Side-chain choices for a minibinder against RNA 2',3'-cyclic phosphodiesterase

A phenylalanine on a strand of the target, touched by both helices of a 69-residue minibinder, is the landmark of this site on RNA 2',3'-cyclic phosphodiesterase from Lachnoclostridium. Every structure and outcome here is a computed prediction, and none comes from an experiment.

Target sequence: MRIFIAINFTEEIKHNLYEQILNLKGKSIKGNFTRKENLHLTLAFLGEVDEKHLETLKNVINQLEVSEFPINLSNMSAFHNGDELLPWIGIVPNTKLQVLQQQLTEGLKASGFAHDEKKFTPHVTLGRKVLMKSNTELNRYDGLCGKEIVVNAISIMKSERINGILTYTEIYKRKI

Starting binder: QPEPPRAGETPAETRQRVLRESVVEAAVLRQMMAEELFESNGPEPKAELEAEFRRTAASFRRQVRRNLQ

Co-folded model of the target and the binder:
Amino acid sequence: MRIFIAINFTEEIKHNLYEQILNLKGKSIKGNFTRKENLHLTLAFLGEVDEKHLETLKNVINQLEVSEFPINLSNMSAFHNGDELLPWIGIVPNTKLQVLQQQLTEGLKASGFAHDEKKFTPHVTLGRKVLMKSNTELNRYDGLCGKEIVVNAISIMKSERINGILTYTEIYKRKI
Amino acid sequence: QPEPPRAGETPAETRQRVLRESVVEAAVLRQMMAEELFESNGPEPKAELEAEFRRTAASFRRQVRRNLQ
Repeated sequence: MRIFIAINFTEEIKHNLYEQILNLKGKSIKGNFTRKENLHLTLAFLGEVDEKHLETLKNVINQLEVSEFPINLSNMSAFHNGDELLPWIGIVPNTKLQVLQQQLTEGLKASGFAHDEKKFTPHVTLGRKVLMKSNTELNRYDGLCGKEIVVNAISIMKSERINGILTYTEIYKRKI
Repeated sequence: QPEPPRAGETPAETRQRVLRESVVEAAVLRQMMAEELFESNGPEPKAELEAEFRRTAASFRRQVRRNLQ
């Protein structure tokens, strides 16, 4: 199973984020936009995990010392590859989120799970290969800057393609 | 185009902010590449995905240099 650890959003937050995606889509000739159902904030990528190790992974999640805390969305931004954009929304720097992610990666390492050890910089990906219409620009200041999200759960996510569609399935959720 | 100063910033303070922000944004780009490579068992070959992100990183570095002029 391909596994990552994430913070999922409420339906209200997914709706708000997806309205930004719809606005981008309306200003675009084409692009690979993130599906509403797939909107999330990734904490760690594990890669291929054998099902027999799933209970050990749940224990890593359950042993995290954390209580619920707020985070805030930042501005929309984009990277450029020629005329194509890679749009994303940042997270305002947050010490509790950094501590949570550090505990997670330490627990994963102690339990023998592979993970990306590079600096953690939380974000929400909105799309890839986005080609804007002529004379349109990305609005860096949207109605979501500063929007509060309460982190109150941590999820184990399975990534697979079902009938060619990238599908993320929550296979475990720890409420915090 | 140089990045415009925020209220009360000297040119040196603007340059330091641009540098600081560019480090954060570079880390975001590396994490996005890792995410897309994680999903690369789809239709897109890994080599093409890596080339796309290399070009994106080069474009980002050029933009940072322009912002610092």

That residue, Phe79, forms a nonpolar patch with the target's Leu86 and Trp88. The site also includes a loop bearing Thr121 and His123, and the positively charged Arg128, Lys129 and Arg161. All replacements are made in the binder. Each mutant is built from and compared with the working design, the best so far, which is initially the starting binder.

1. Problem: What happens with serine in place of Met32 in helix 1, arginine in place of Asn41 and glutamine in place of Pro43 in the loop, and aspartate in place of Leu49 in helix 2? Solution: The mutant ranks far lower and cannot be placed reliably on the target. Met32 normally lies against the target's Phe79, Leu86, Trp88, His123 and Thr125, while the other three only graze the surface. Small, polar serine probably cannot fill that space, but any of the replacements could contribute.

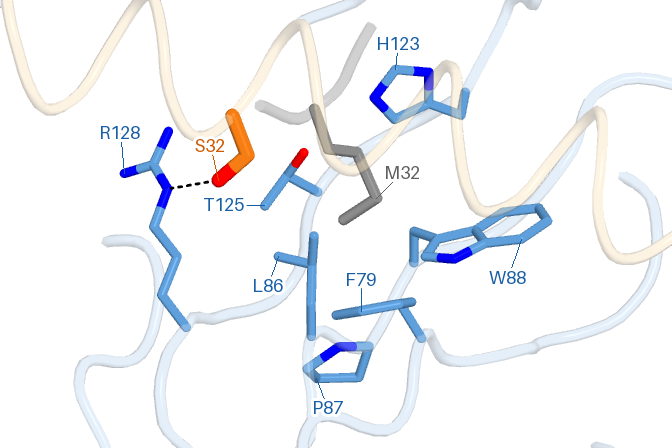
Serine in place of Met32 near target Phe79, Leu86, Trp88 and His123, with the old side chain gray, the new one orange and target residues blue. Here and below, any dashes link polar atoms that lie close in one sampled model; the text counts only contacts that most of the models share.

2. Problem: How does phenylalanine in place of Leu29, in helix 1, fare? Solution: By the model, it is far less likely to bind. Either side chain rests on target Phe79, but binder Val28 now leaves that ring, Glu25 leaves target Trp88, and Gln31 loses its hydrogen bond to the backbone of target Thr121. New contacts form elsewhere along the helix, suggesting that the bulkier ring shifts it.

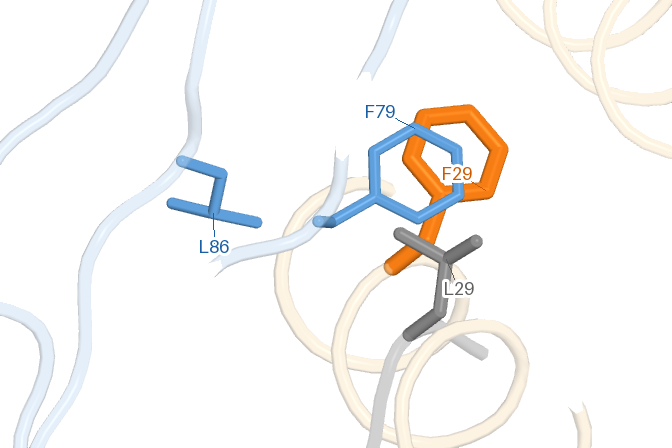
Phenylalanine in place of Leu29, beside target Phe79 and Leu86.

3. Problem: What follows from leucine in place of Glu35, in helix 1? Solution: The rank is about the same, and glutamate stays. It touches target Phe45 and hydrogen-bonds to target His123, whereas leucine only brushes the target's Phe45 and Tyr168. That hydrogen bond seems dispensable, or is offset as binder Ala34 settles against target Phe45.

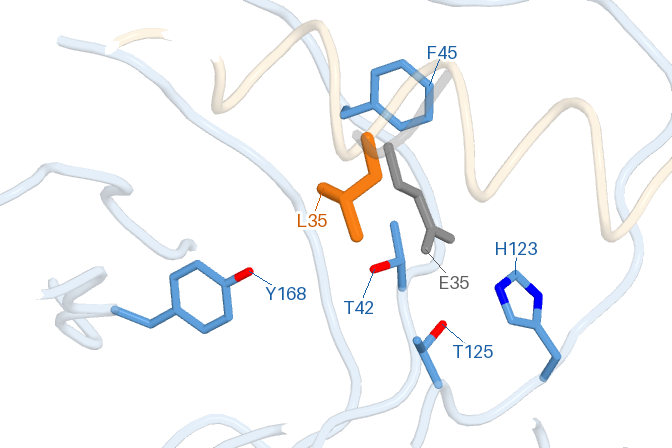
Leucine in place of Glu35, near target Phe45, His123 and Tyr168.

4. Problem: Where does isoleucine in place of Phe53, in helix 2, rank? Solution: Far lower. Phenylalanine reaches target Leu86, while the shorter, branched isoleucine makes no lasting contact. The binder's Glu25, Val28 and Met32 also lose target Phe79, so the ring may help position the neighbouring helix.

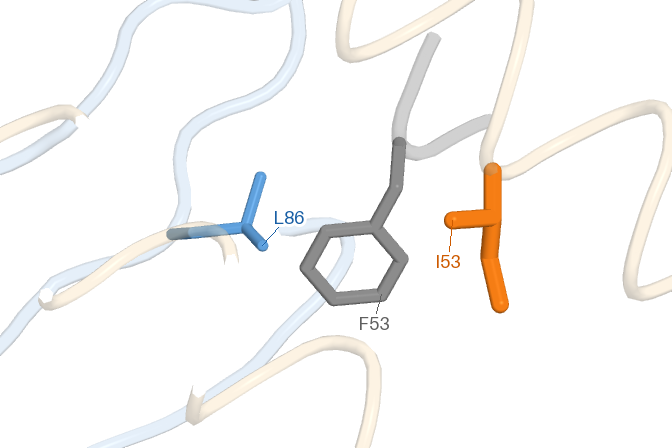
Isoleucine in place of Phe53, with target Leu86.

5. Problem: And tryptophan in place of Phe53? Solution: This mutant ranks lower, though less severely. Tryptophan still meets target Leu86, but other contacts rearrange, and binder Met32 loses target Thr125. Taken with isoleucine, this suggests that an aromatic ring suits the position and that phenylalanine is the better size.

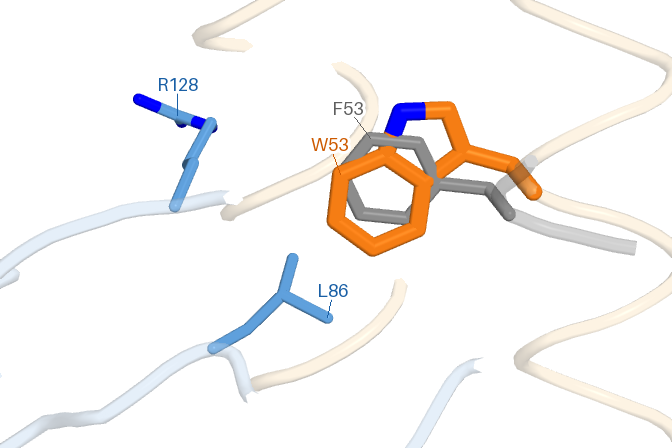
Tryptophan in place of Phe53, with target Leu86 and Arg128.

6. Problem: What does aspartate in place of Glu44, in the loop, do? Solution: It leaves the rank essentially unchanged and is not kept. The shorter acid preserves the salt bridges to target Arg128 and Lys129, so either length appears adequate in this loop.

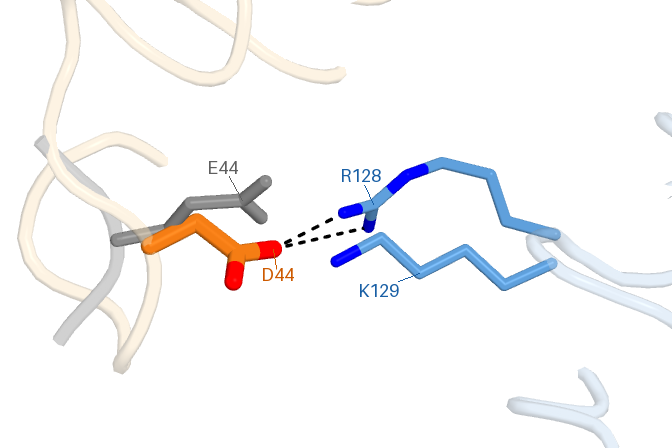
Aspartate in place of Glu44, with target Arg128 and Lys129.

7. Problem: How does arginine in place of Pro43, also in the loop, compare? Solution: It ranks higher and becomes the working design. Proline hardly reaches target Arg161, whereas arginine lies against it despite their shared positive charge. Binder Gln31 gains a hydrogen bond to target His123 as binder Glu35 loses one, and Glu44 gives up target Lys129. Arginines can stack their flat ends, and removing proline frees the backbone; either effect might outweigh the repulsion.

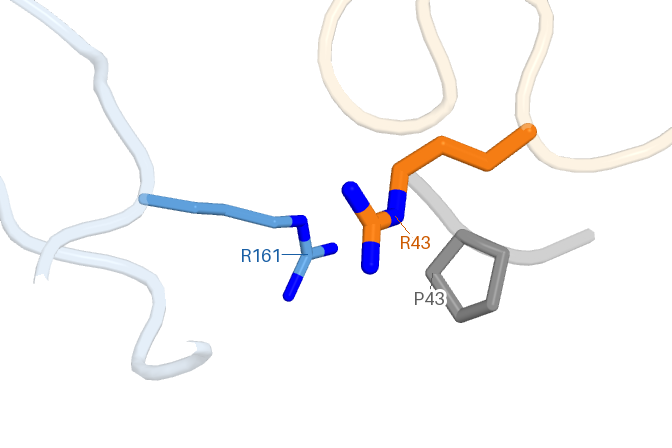
Arginine in place of Pro43, beside target Arg161.

8. Problem: What is the effect of glutamate in place of Leu49, in helix 2? Solution: Binding becomes far less likely by the model, which finds no dependable arrangement of the complex. Leucine only skims target Arg128, so direct contacts do not explain the drop. A charge here may disturb nonpolar packing between the binder's helices.

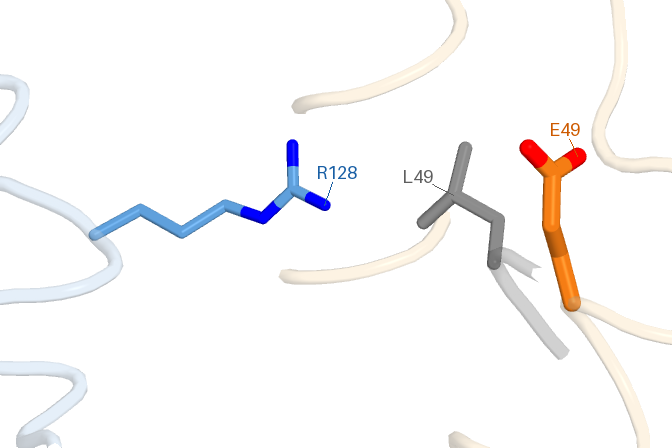
Glutamate in place of Leu49 near target Arg128, with the mutant laid onto the earlier design's pose.

9. Problem: With Arg43 now in the binder's loop, how does aspartate in place of Glu44 fare? Solution: It ranks lower. Glutamate forms a salt bridge with target Arg128, but aspartate now holds no steady contact, and binder Glu52 switches from target Arg128 to Lys129. The altered loop apparently needs the longer acid: a replacement that is neutral in one background can be costly in another.

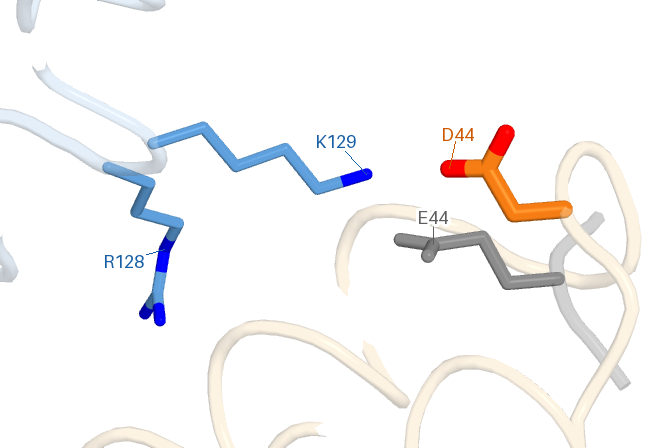
Aspartate in place of Glu44, shown with target Arg128 and Lys129.

10. Problem: Suppose helix 1 takes leucine in place of Val24, tyrosine in place of Glu25, asparagine in place of Gln31 and phenylalanine in place of Leu37. What results? Solution: The mutant ranks far lower, and its position on the target is uncertain. Val24 and Leu37 are marginal contacts, but Glu25 leans on target Phe79 and Trp88, and Gln31 hydrogen-bonds to the target's His123 and Thr121 backbone. Asparagine may be too short or tyrosine too bulky, though neither is tested alone.

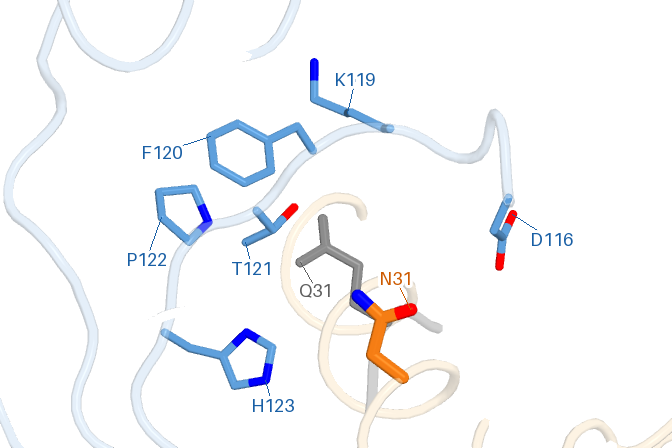
Asparagine in place of Gln31, near target Phe120, Thr121 and His123.

11. Problem: What about phenylalanine in place of Val28 and tyrosine in place of Glu39 in helix 1, with serine in place of Arg55 and asparagine in place of Thr56 in helix 2? Solution: The combination ranks far lower and yields no credible complex. In the working design, Val28 nestles among target Phe79, Trp88, Thr121 and His123, where a ring may not fit. Also at stake are hydrogen bonds from Glu39 to target Ser159 and Tyr168 and from Arg55 to target Asn81, and Thr56's contact with target Phe79. The effects cannot be separated.

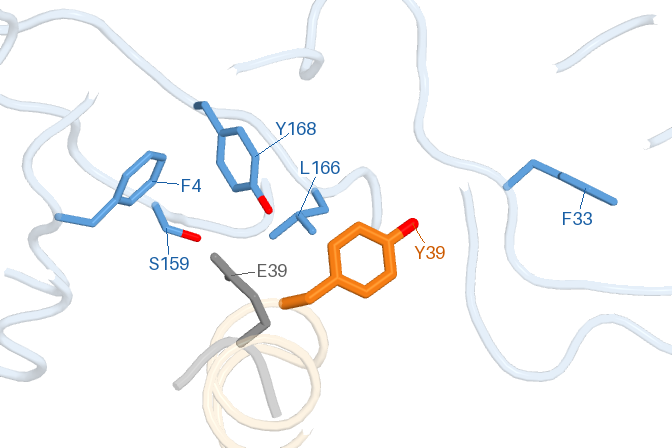
Tyrosine in place of Glu39, near target Ser159, Leu166 and Tyr168.

12. Problem: Where does arginine in place of Gln63, in helix 2, rank? Solution: About level, and glutamine stays. Neither side chain holds on to the target, which probably explains why the added charge matters little.

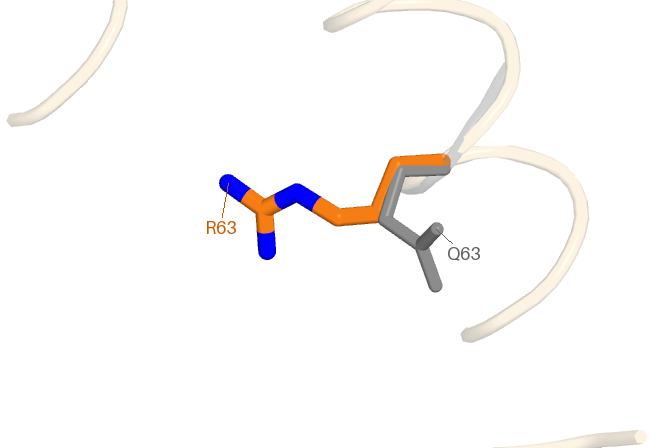
Arginine in place of Gln63, with no target residue close enough to draw.

13. Problem: What comes of serine in place of Val28, in helix 1? Solution: The mutant is less likely to bind, by the model. Serine hydrogen-bonds to target Thr121 but gives up valine's packing against the target's Phe79, Trp88, Thr121 and His123. Polar bonds seem a poor trade for nonpolar cover of these rings.

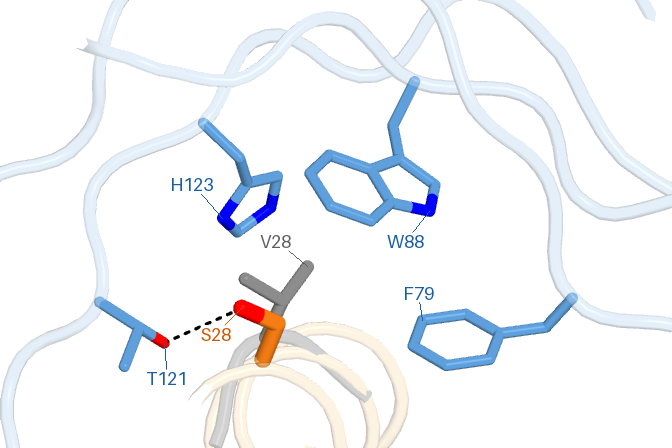
Serine in place of Val28, among target Phe79, Trp88, Thr121 and His123.

14. Problem: How do the helices respond to glutamate in place of Val24, phenylalanine in place of Gln31, tyrosine in place of Glu39 and leucine in place of Phe53? Solution: The design ranks far lower. Binder position 24 stays peripheral. Phe31 meets target Thr42, Phe45 and His123, and Tyr39 extends to target Phe4 and Phe45, but both positions lose their hydrogen bonds. Leu53 loses target Leu86, echoing isoleucine there, which makes it a plausible but unproven cause.

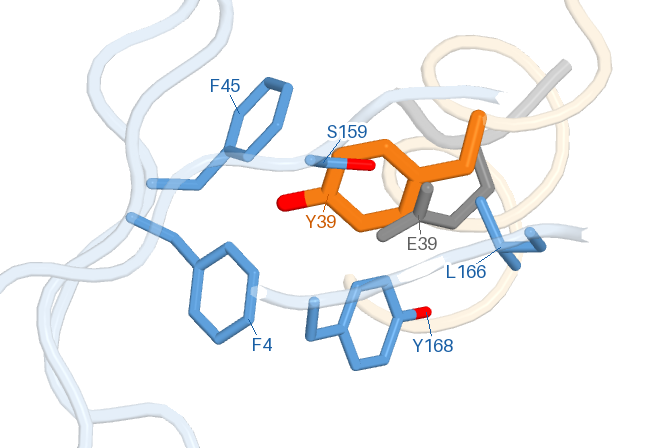
Tyrosine in place of Glu39, among target Phe4, Phe45, Ser159, Leu166 and Tyr168.

15. Problem: What happens when the helices carry methionine in place of Gln31, arginine in place of Glu39, lysine in place of Leu49 and alanine in place of Arg55? Solution: The model rates binding far less likely and gives no trustworthy placement. The side chains that hydrogen-bond to the target's Thr121, His123, Ser159, Tyr168 and Asn81 are exchanged, and binder position 49 again takes a charge. Any of these changes could matter.

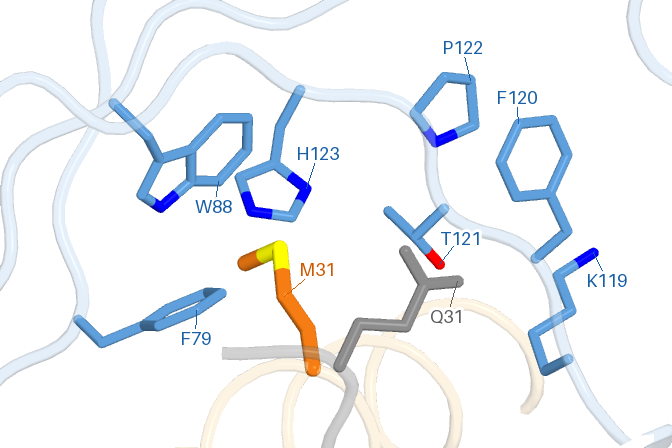
Methionine in place of Gln31, near target Phe120, Thr121 and His123.

16. Problem: How does glycine in place of Ala27, in helix 1, compare? Solution: It ranks higher and is carried forward. Alanine grazes target Lys119 and Thr121, and glycine only the latter. Binder Arg30 gains contact with target Lys118, while Gln31 loses its hydrogen bond to target His123. Glycine usually destabilises a helix, but removing the methyl group may let this one sit more comfortably against the target's loop.

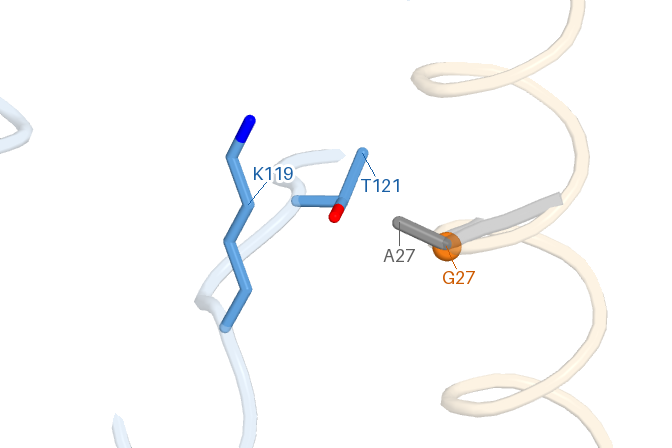
Glycine in place of Ala27, near target Lys119 and Thr121.

17. Problem: What does aspartate in place of Leu49, in helix 2, do on its own? Solution: It ranks far lower. Leucine's faint contact with target Arg128 disappears, and the binder's Phe38 and Asn41 lose hydrogen bonds to target Arg2. As with glutamate, the charge may distort the binder itself. The first mutant also contains this replacement, so its fall cannot be pinned on Ser32.

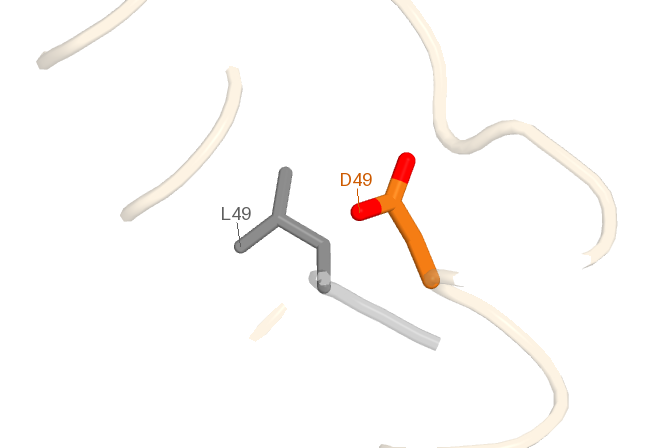
Aspartate in place of Leu49, with the old binder laid onto the new pose and no target residue close enough to draw.

18. Problem: What results from alanine in place of Glu36 in helix 1, with isoleucine in place of Leu49, histidine in place of Phe60 and arginine in place of Asn67 in helix 2? Solution: The mutant ranks higher, and all four replacements are kept. Ala36 still touches target Arg128, without the salt bridge, and Ile49 skims it as leucine does. His60 keeps a ring against target Phe79, and position 67 stays clear of the target. Binder Gln31 regains its hydrogen bond to target His123 and Glu35 meets target Thr125, though Glu39 loses its bond to target Ser159. No single replacement can be credited.

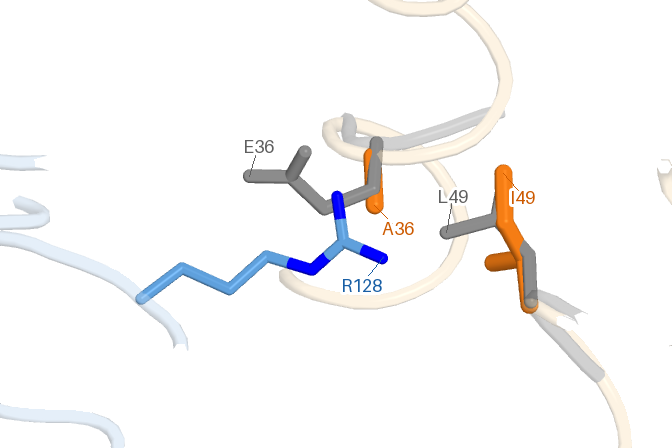
Alanine in place of Glu36 and isoleucine in place of Leu49, with target Arg128.

This last mutant is the best overall and ranks far higher than the start. It carries Gly27, Ala36, Arg43, Ile49, His60 and Arg67, and its interface is predicted with confidence.

Final binder: QPEPPRAGETPAETRQRVLRESVVEAGVLRQMMAEALFESNGREPKAEIEAEFRRTAASHRRQVRRRLQ

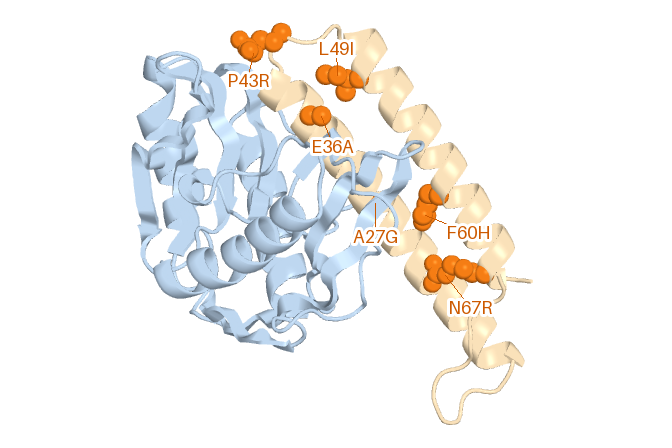
The whole final complex, with the target pale blue, the binder pale orange and side chains that differ from the start as orange spheres.

The predictions favor closely fitted nonpolar side chains over the target's Phe79, Leu86 and Trp88: the binder's Val28, Leu29 and Phe53, along with Met32, whose role is inferred from its contacts. Binder Phe38, never varied, covers target Phe4 and Phe45. Around this core, the modelled interface uses hydrogen bonds from Gln31 to target Thr121 and His123, Glu39 to target Tyr168, and Arg55 to target Asn81. The binder's Glu44 and Glu52 pair with target Arg128, and its Arg30 with target Asp116.

Within the binder, the predictions also favor glycine at 27, arginine at 43 with the longer acid at 44, and leucine or isoleucine at 49. They disfavor a ring at 29, serine at 28, a smaller or larger substitute for Phe53, and a charge at 49, even though that position scarcely meets the target.